The starting design was a 90-residue minibinder modelled against HigA, the antidote protein of a Corynebacterium addiction module. All structures and outcomes here were computed, with each verdict coming from a prediction rather than an assay.

Target: MPAADHPVPRHPGRILLEDYLIPMRLSQYDAAKRLYAPESTVNGMVAGTEKLTWSLAKRMSAVFGKTPKFWMESQRAWDKWQLEQSGDLPAV

Starting design: SDDSDPLYRYLKKIYRYLKRFFPGDRRARRVRRYLKRVLRRARRSGRPITESDADSVLDFLDENIPGFDDILASSDFQSVPDEDDDDDLD

Computed backbone of the complex, before any changes:
């Protein structure tokens, strides 16, 4: 795998789940309440199907930490990786 | 519209924070006037505020109050009740 030495980026919703919600023992419903977001938005973020907006990135930063830029760059890295992997991913 | 629209509640909380903690600040008043228009339009239309709408609002906040994201994480902001009624919005 050329460039395989780079870590596979995580969707910002996966970062949210793995690094924050699970260690903090927060449900996606609890996260949605703190983020002033519909639960479906958080569910989609965690599933990797919801695209992060600047508004949501700012709220994630305020509630969980990091910067809004950190969260948005995670989305950009994920989007770039997915484009580079076209043909490698199952159709879904 | 306010109880079933999480982004409406979020923007209303920002409005109340600015009114409570920066009542005489000119930039905060400009932001509050803008927020008031957005919140009134959403209430009049009955349509929920979208993430795209909120993007535009928060861009305006950042342009007028640099460092506002730090304020959103502050304990002072967290202390503002979500459900406080504000006659200025009526």

The binder's helix 1 lay against a target loop, with Pro6, Arg9, Tyr10 and Lys13 gathered around target Tyr36, joined by Asp82 from a binder loop. Binder helix 3 presented Glu51, Asp55, Leu58 and Asp62 to the target stretch from Thr53 to Arg59, while Asp69 and Ala73 of helix 4 met target Lys58 and Ala62. Every mutation below was made in the binder and judged against the working design, the best one so far.

## Step 1: Leu7 and Glu51

p.Leu7Pro changed a helix 1 residue that grazed target Tyr36, Ser55 and Arg59. p.Glu51Asp shortened an acid that hydrogen-bonded to target Thr53 and Ser55 and formed a salt bridge with Arg59. The variant's predicted grip on the target loosened. It could not be placed reliably; proline may have disturbed the helix, or the shorter acid may have fallen short.

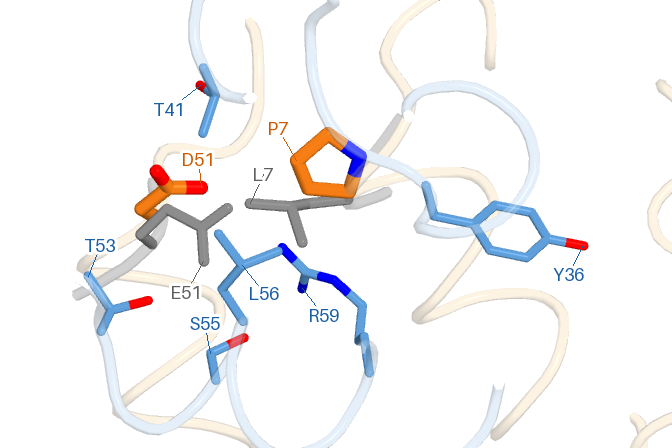
p.Leu7Pro and p.Glu51Asp near target Tyr36, Thr53, Ser55 and Arg59, with old side chains gray, new ones orange and target residues blue. Here and below, any dashes link polar atoms that lie close in one sampled model; the description keeps to bonds found in a majority of the models.

## Step 2: Asp62 and Asp69

p.Asp62Glu and p.Asp69Ser altered two acids at target Lys58, the first salt-bridged to it and the second resting against it. The thing to know about this pair is that it weakened the predicted interaction. Neither replacement kept a lasting contact, suggesting that the lysine needed well-placed negative charge.

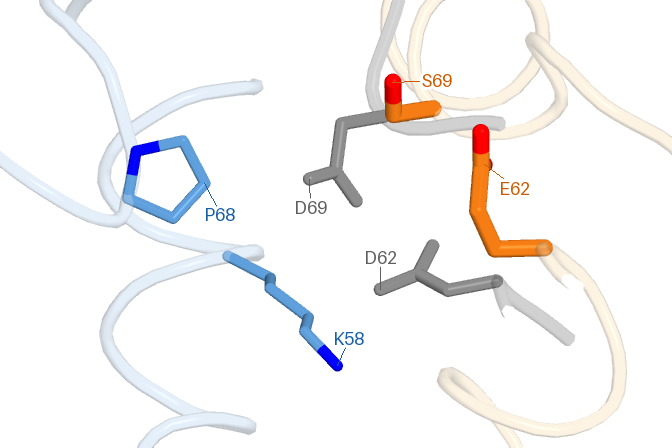
p.Asp62Glu and p.Asp69Ser with target Lys58 and Pro68.

## Step 3: Glu51

p.Glu51Asp was tried alone, trimming the side chain that reached target Thr53, Ser55 and Arg59. Due to this mutation, the modelled interaction was undermined. Asp51 still lay against Thr53, but the hydrogen bonds and salt bridge were gone, probably because aspartate is one methylene shorter.

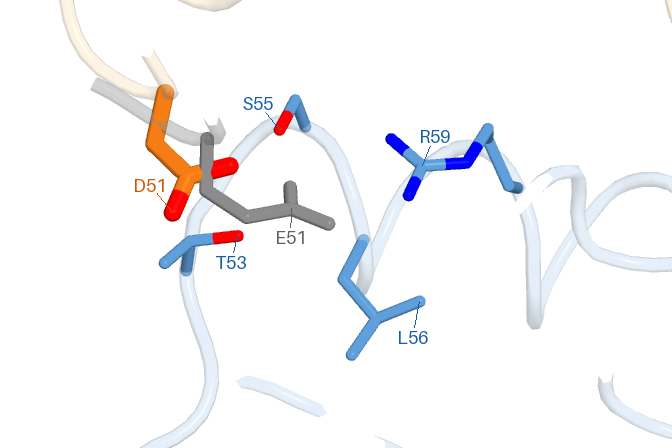
p.Glu51Asp beside target Thr53, Ser55 and Arg59.

## Step 4: Pro6 and Tyr10

p.Pro6Tyr replaced the ring nestled against target Tyr36, Ala37 and Pro38, and p.Tyr10Ile removed the aromatic touching Tyr36 and Arg59. This variant of the working design was predicted to be a much weaker binder. Its placement was uncertain. Added bulk at position 6 or the lost ring at 10 could each have spoiled the fit.

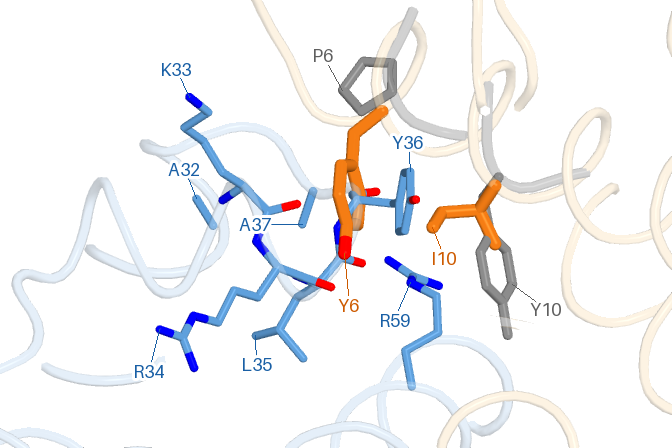
p.Pro6Tyr and p.Tyr10Ile laid onto the earlier pose, near target Tyr36, Ala37 and Arg59.

## Step 5: Val57 and Leu58

In helix 3, p.Val57Ala shrank a residue with no regular target contact, while p.Leu58Phe enlarged one lying against target Ser55 and Lys58. The predicted effect on target binding was a probable improvement. Phe58 kept both partners and also reached Arg59, plausibly because a broad ring suits the long aliphatic stems of lysine and arginine. Ala57 stayed off the interface but may have contributed indirectly. Both mutations entered the working design.

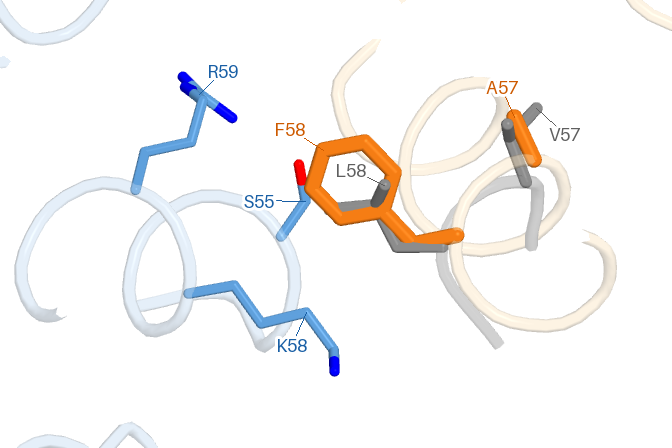
p.Val57Ala and p.Leu58Phe with target Ser55, Lys58 and Arg59.

## Step 6: Arg9, Tyr10 and Asp82

p.Arg9Leu, p.Tyr10Trp and p.Asp82Phe changed three neighbors of target Tyr36. Tyr10 also touched Arg59, and Asp82 supplied a hydrogen bond to Tyr36. The computed binding outcome, relative to the working design, was a large loss. No dependable arrangement emerged, perhaps because the greasier, bulkier set crowded Tyr36 and removed its polar partner.

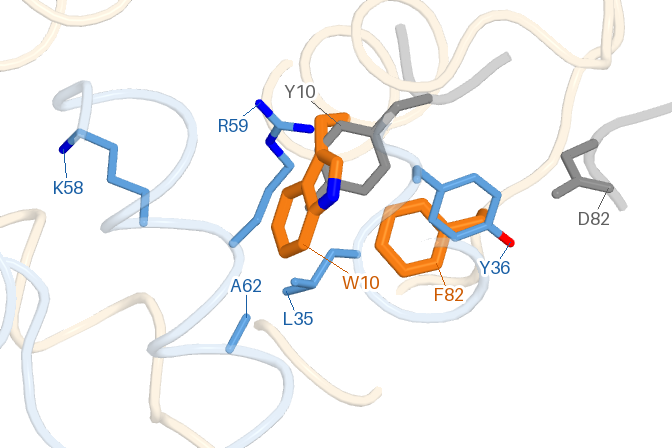
p.Tyr10Trp and p.Asp82Phe near target Tyr36 and Arg59.

## Step 7: Asp55 and Phe58

p.Asp55Asn neutralized an acid hydrogen-bonded to the backbone of target Ser55, and p.Phe58Tyr added a hydroxyl to the ring against target Ser55, Lys58 and Arg59. The modelled grip loosened sharply, leaving the binder's position unresolved. Asparagine accepts hydrogen bonds less strongly than aspartate, and a buried hydroxyl needs a partner; either might have been responsible.

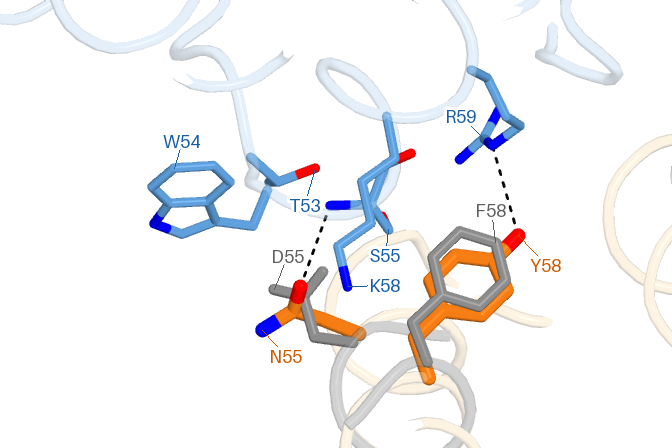
p.Asp55Asn and p.Phe58Tyr near target Trp54, Ser55, Lys58 and Arg59.

## Step 8: Glu51

p.Glu51Asp returned, now alongside Ala57 and Phe58. Glu51 still hydrogen-bonded to target Thr53 and Ser55 and paired with Arg59. This time the mutation strengthened the predicted interaction, and it was kept.

As in step 3, Asp51 merely rested on Thr53. Elsewhere, however, binder Asp55 gained contact with target Trp54 and binder Asp69 with target Pro68, while Pro6 left target Pro38. The altered helix 3 may have let the binder settle differently, offsetting the lost bonds. A mutation's value can depend on its background.

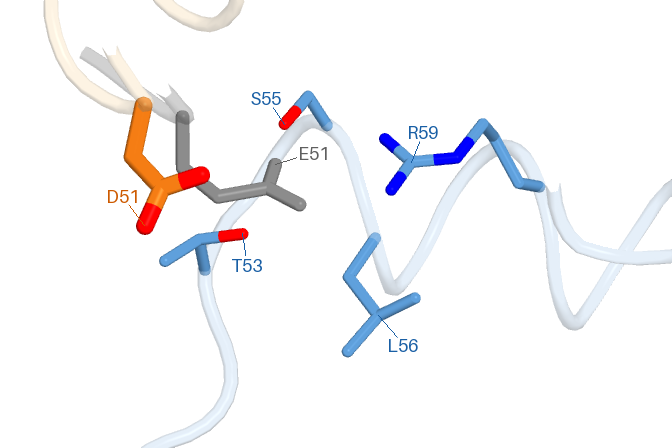
p.Glu51Asp with target Thr53, Ser55 and Arg59.

## Step 9: Asp82

p.Asp82Trp replaced the loop acid that touched and hydrogen-bonded to target Tyr36. Due to this single mutation, the computed interaction was severely undermined, and the complex had no trustworthy geometry. Tryptophan lacks the carboxylate and needs far more room, so Tyr36 seemed to prefer a small hydrogen-bond acceptor here.

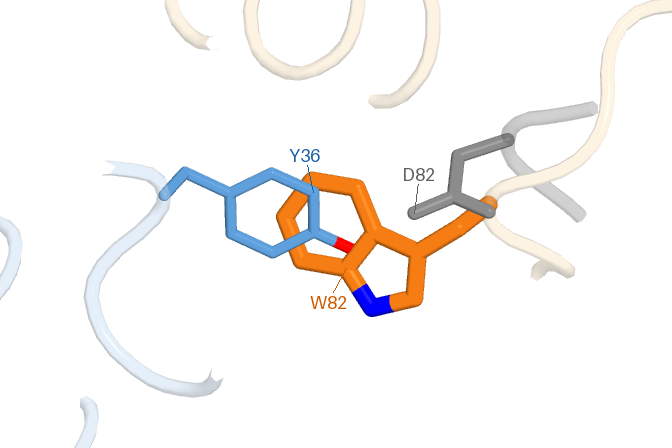
p.Asp82Trp laid onto the earlier pose, beside target Tyr36.

## Step 10: Leu7 and Tyr10

p.Leu7Trp enlarged a residue that only brushed target Tyr36 and Arg59, and p.Tyr10Val shrank one that leaned on both. The variant was expected to bind far more weakly than the working design. It could not be docked with confidence. Every Tyr10 replacement had fared badly, hinting that tyrosine fitted well, though none came alone.

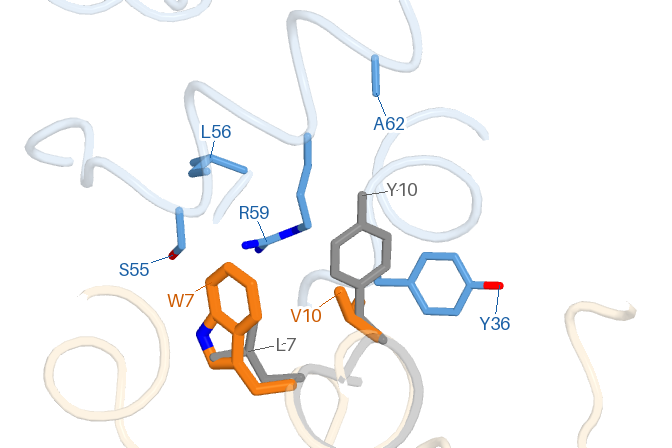
p.Leu7Trp and p.Tyr10Val laid onto the earlier pose, near target Tyr36 and Arg59.

## Step 11: Asp51 and Asp62

p.Asp51Tyr put an aromatic where the acid met target Thr53, and p.Asp62Glu lengthened the salt-bridge partner of target Lys58. The prediction was a probable impairment, and a large one. With no settled binding mode, the cause was unclear: tyrosine may have been too big, or glutamate misplaced, as it appeared to be in step 2.

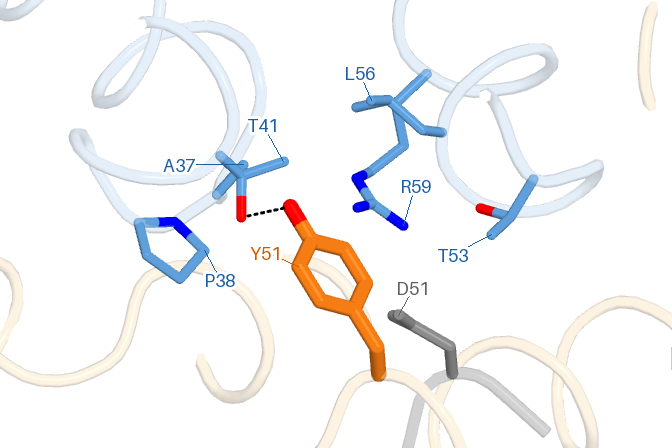
p.Asp51Tyr near target Pro38, Thr53 and Arg59.

## Step 12: Ala54 and Ala73

p.Ala54Ser changed a helix 3 residue that skimmed target Ser55, and p.Ala73Val enlarged the one facing target Ala62. The predicted binding outcome was a heavy loss. Ser54 gained a hydrogen bond to Ser55, and Val73 still met Ala62. But binder Asp55 lost its packing against Trp54, Asp69 lost its packing against Lys58, and Asp51 sat near the like-charged target Glu50. The larger side chains may have nudged the binder out of register.

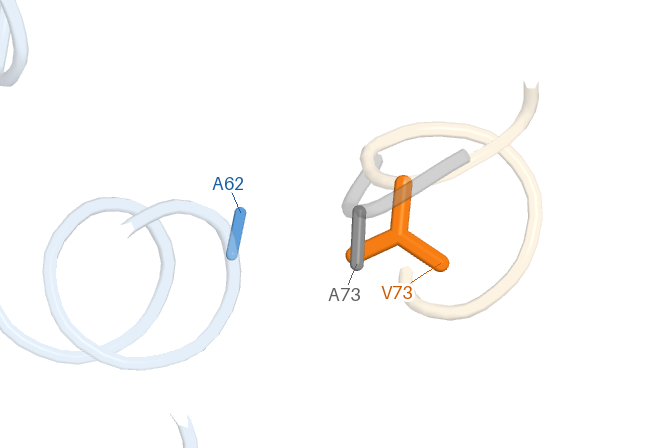
p.Ala73Val facing target Ala62.

## Step 13: Pro6, Phe21 and Phe58

p.Pro6Leu altered the contact with target Tyr36 and Ala37, p.Phe21Tyr changed a helix 1 residue off the interface, and p.Phe58Leu removed the ring from target Ser55 and Lys58. The computed grip slackened greatly.

Leu6 added target Pro38, Tyr21 stayed clear, and Leu58 held only Lys58. Binder Asp59 took over the Lys58 salt bridge from Asp62, and Leu72 met target Ala62. Asp51 left Thr53, while Asp55 traded a hydrogen bond to target Ser55 for simple contact. Helix 3 had apparently slipped, possibly for want of the ring.

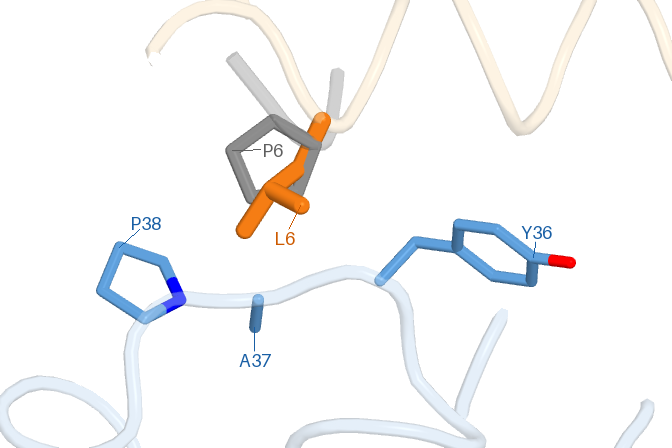
p.Pro6Leu against target Tyr36, Ala37 and Pro38.

## Step 14: Arg9, Phe58 and Leu72

p.Arg9Tyr changed a neighbor of target Tyr36, p.Phe58His the ring on target Ser55 and Lys58, and p.Leu72Met a residue just reaching target Ala62. Together they greatly weakened the predicted interaction. The binder's location became doubtful. Histidine, smaller and more polar than phenylalanine, was one plausible culprit.

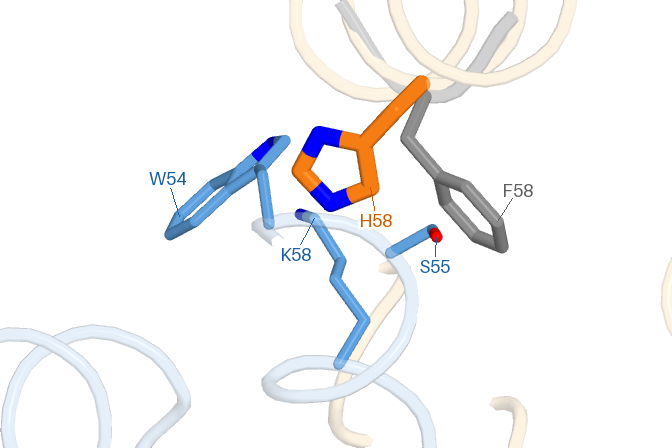
p.Phe58His laid onto the earlier pose, near target Trp54, Ser55 and Lys58.

## Step 15: Asp51, Phe58 and Asp82

p.Asp51Ser, p.Phe58Gln and p.Asp82Ile replaced, respectively, the partners of target Thr53, of Ser55 and Lys58, and of Tyr36. Due to these mutations, the modelled interaction was badly undermined. Ser51 lost contact, Gln58 kept only Lys58, and Ile82 touched Tyr36 without a hydrogen bond. Binder Asp55 also lost Trp54 and a hydrogen bond to Ser55, and Asp69 left Pro68. The damage was probably shared.

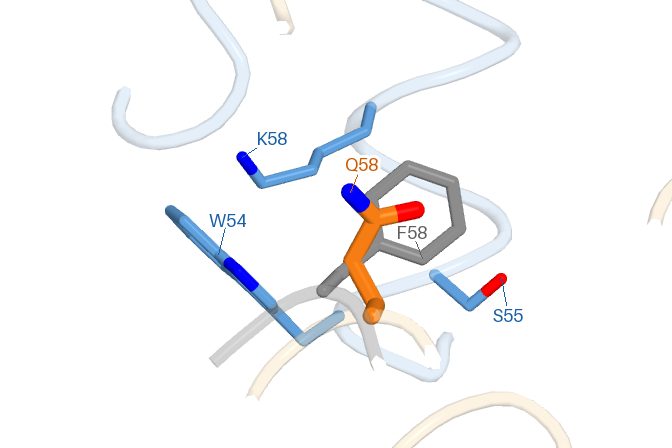
p.Phe58Gln with target Trp54, Ser55 and Lys58.

## Step 16: Pro6, Lys13 and Asp69

p.Pro6Val replaced the ring against target Tyr36 and Ala37, and p.Lys13Met a residue at the edge of Tyr36. p.Asp69Glu lengthened an acid that touched target Pro68 and salt-bridged to Lys58. This variant was predicted to be a far weaker binder. Its orientation was undetermined, though disturbing both ends of the interface may have been too much.

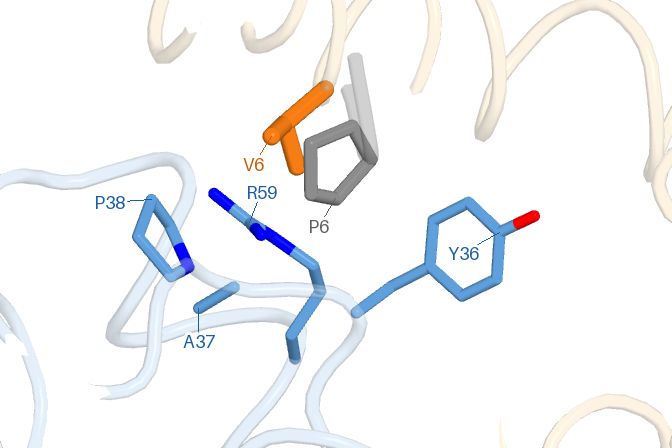
p.Pro6Val near target Tyr36, Ala37 and Pro38.

## Step 17: Leu7, Leu72 and Ala73

p.Leu7Pro changed the light contact with target Tyr36 and Arg59. p.Leu72Tyr and p.Ala73Ile enlarged helix 4 residues that, respectively, grazed and rested on target Ala62. The computed result was a probable, severe impairment. No convincing complex formed; proline could have distorted helix 1, or the extra bulk could have crowded Ala62.

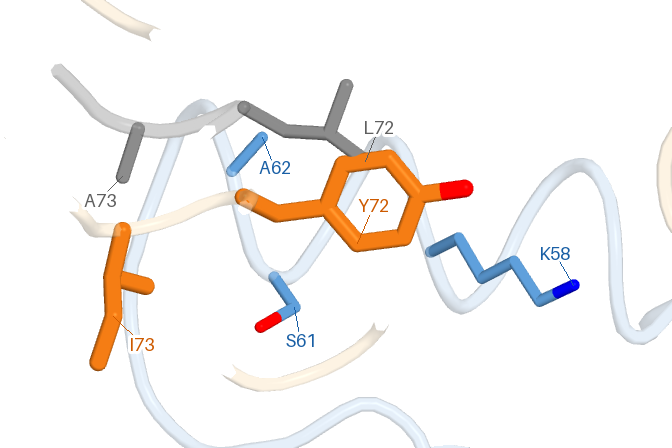
p.Leu72Tyr and p.Ala73Ile near target Lys58, Ser61 and Ala62.

## Step 18: Asp2, Phe22 and Asn64

p.Asp2Asn and p.Phe22Met fell in loops and p.Asn64Gln in helix 3, all at positions without a persistent target contact. The predicted binding outcome, against the working design, was a gain. The new residues stayed off the target too, so contacts did not explain it. All three were kept.

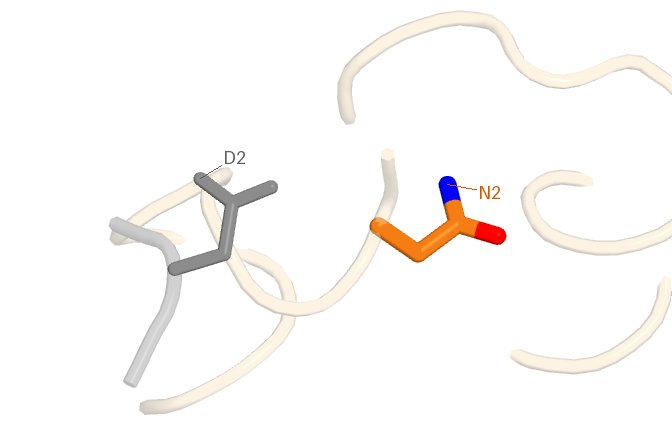
p.Asp2Asn, with the old binder laid onto the new pose and no target residue close enough to draw.

## The final design

The best design carried p.Asp2Asn, p.Phe22Met, p.Glu51Asp, p.Val57Ala, p.Leu58Phe and p.Asn64Gln. It was predicted to bind far better than the start, with a confidently modelled interface.

Final design: SNDSDPLYRYLKKIYRYLKRFMPGDRRARRVRRYLKRVLRRARRSGRPITDSDADSAFDFLDEQIPGFDDILASSDFQSVPDEDDDDDLD

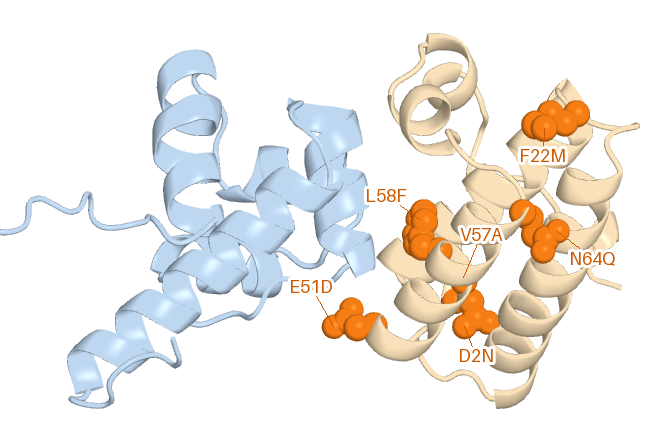
The whole final complex, with the target pale blue, the binder pale orange and side chains that differ from the start as orange spheres.

## What HigA wanted

Around target Tyr36, the predictions favored keeping binder Pro6, Arg9, Tyr10 and Lys13, with a small hydrogen-bonding acid at 82. Against target Ser55 and Lys58, they favored a nonpolar aromatic, Phe58, which arrived with Ala57. They also favored short acids: Asp55 at target Trp54 and Ser55, and Asp62 and Asp69 at Lys58. Asp51 beside target Thr53 was preferred to glutamate only with Ala57 and Phe58 present, and it ended near the like-charged Glu50. Small alanines were favored at 54 and at 73, opposite target Ala62.

The predictions argued against bulk at 82, proline at 7, polar residues at 58, longer acids at 62 or 69, and larger side chains facing Ala62. Only the first of these was tested alone, so the rest remained inferences from combined mutations.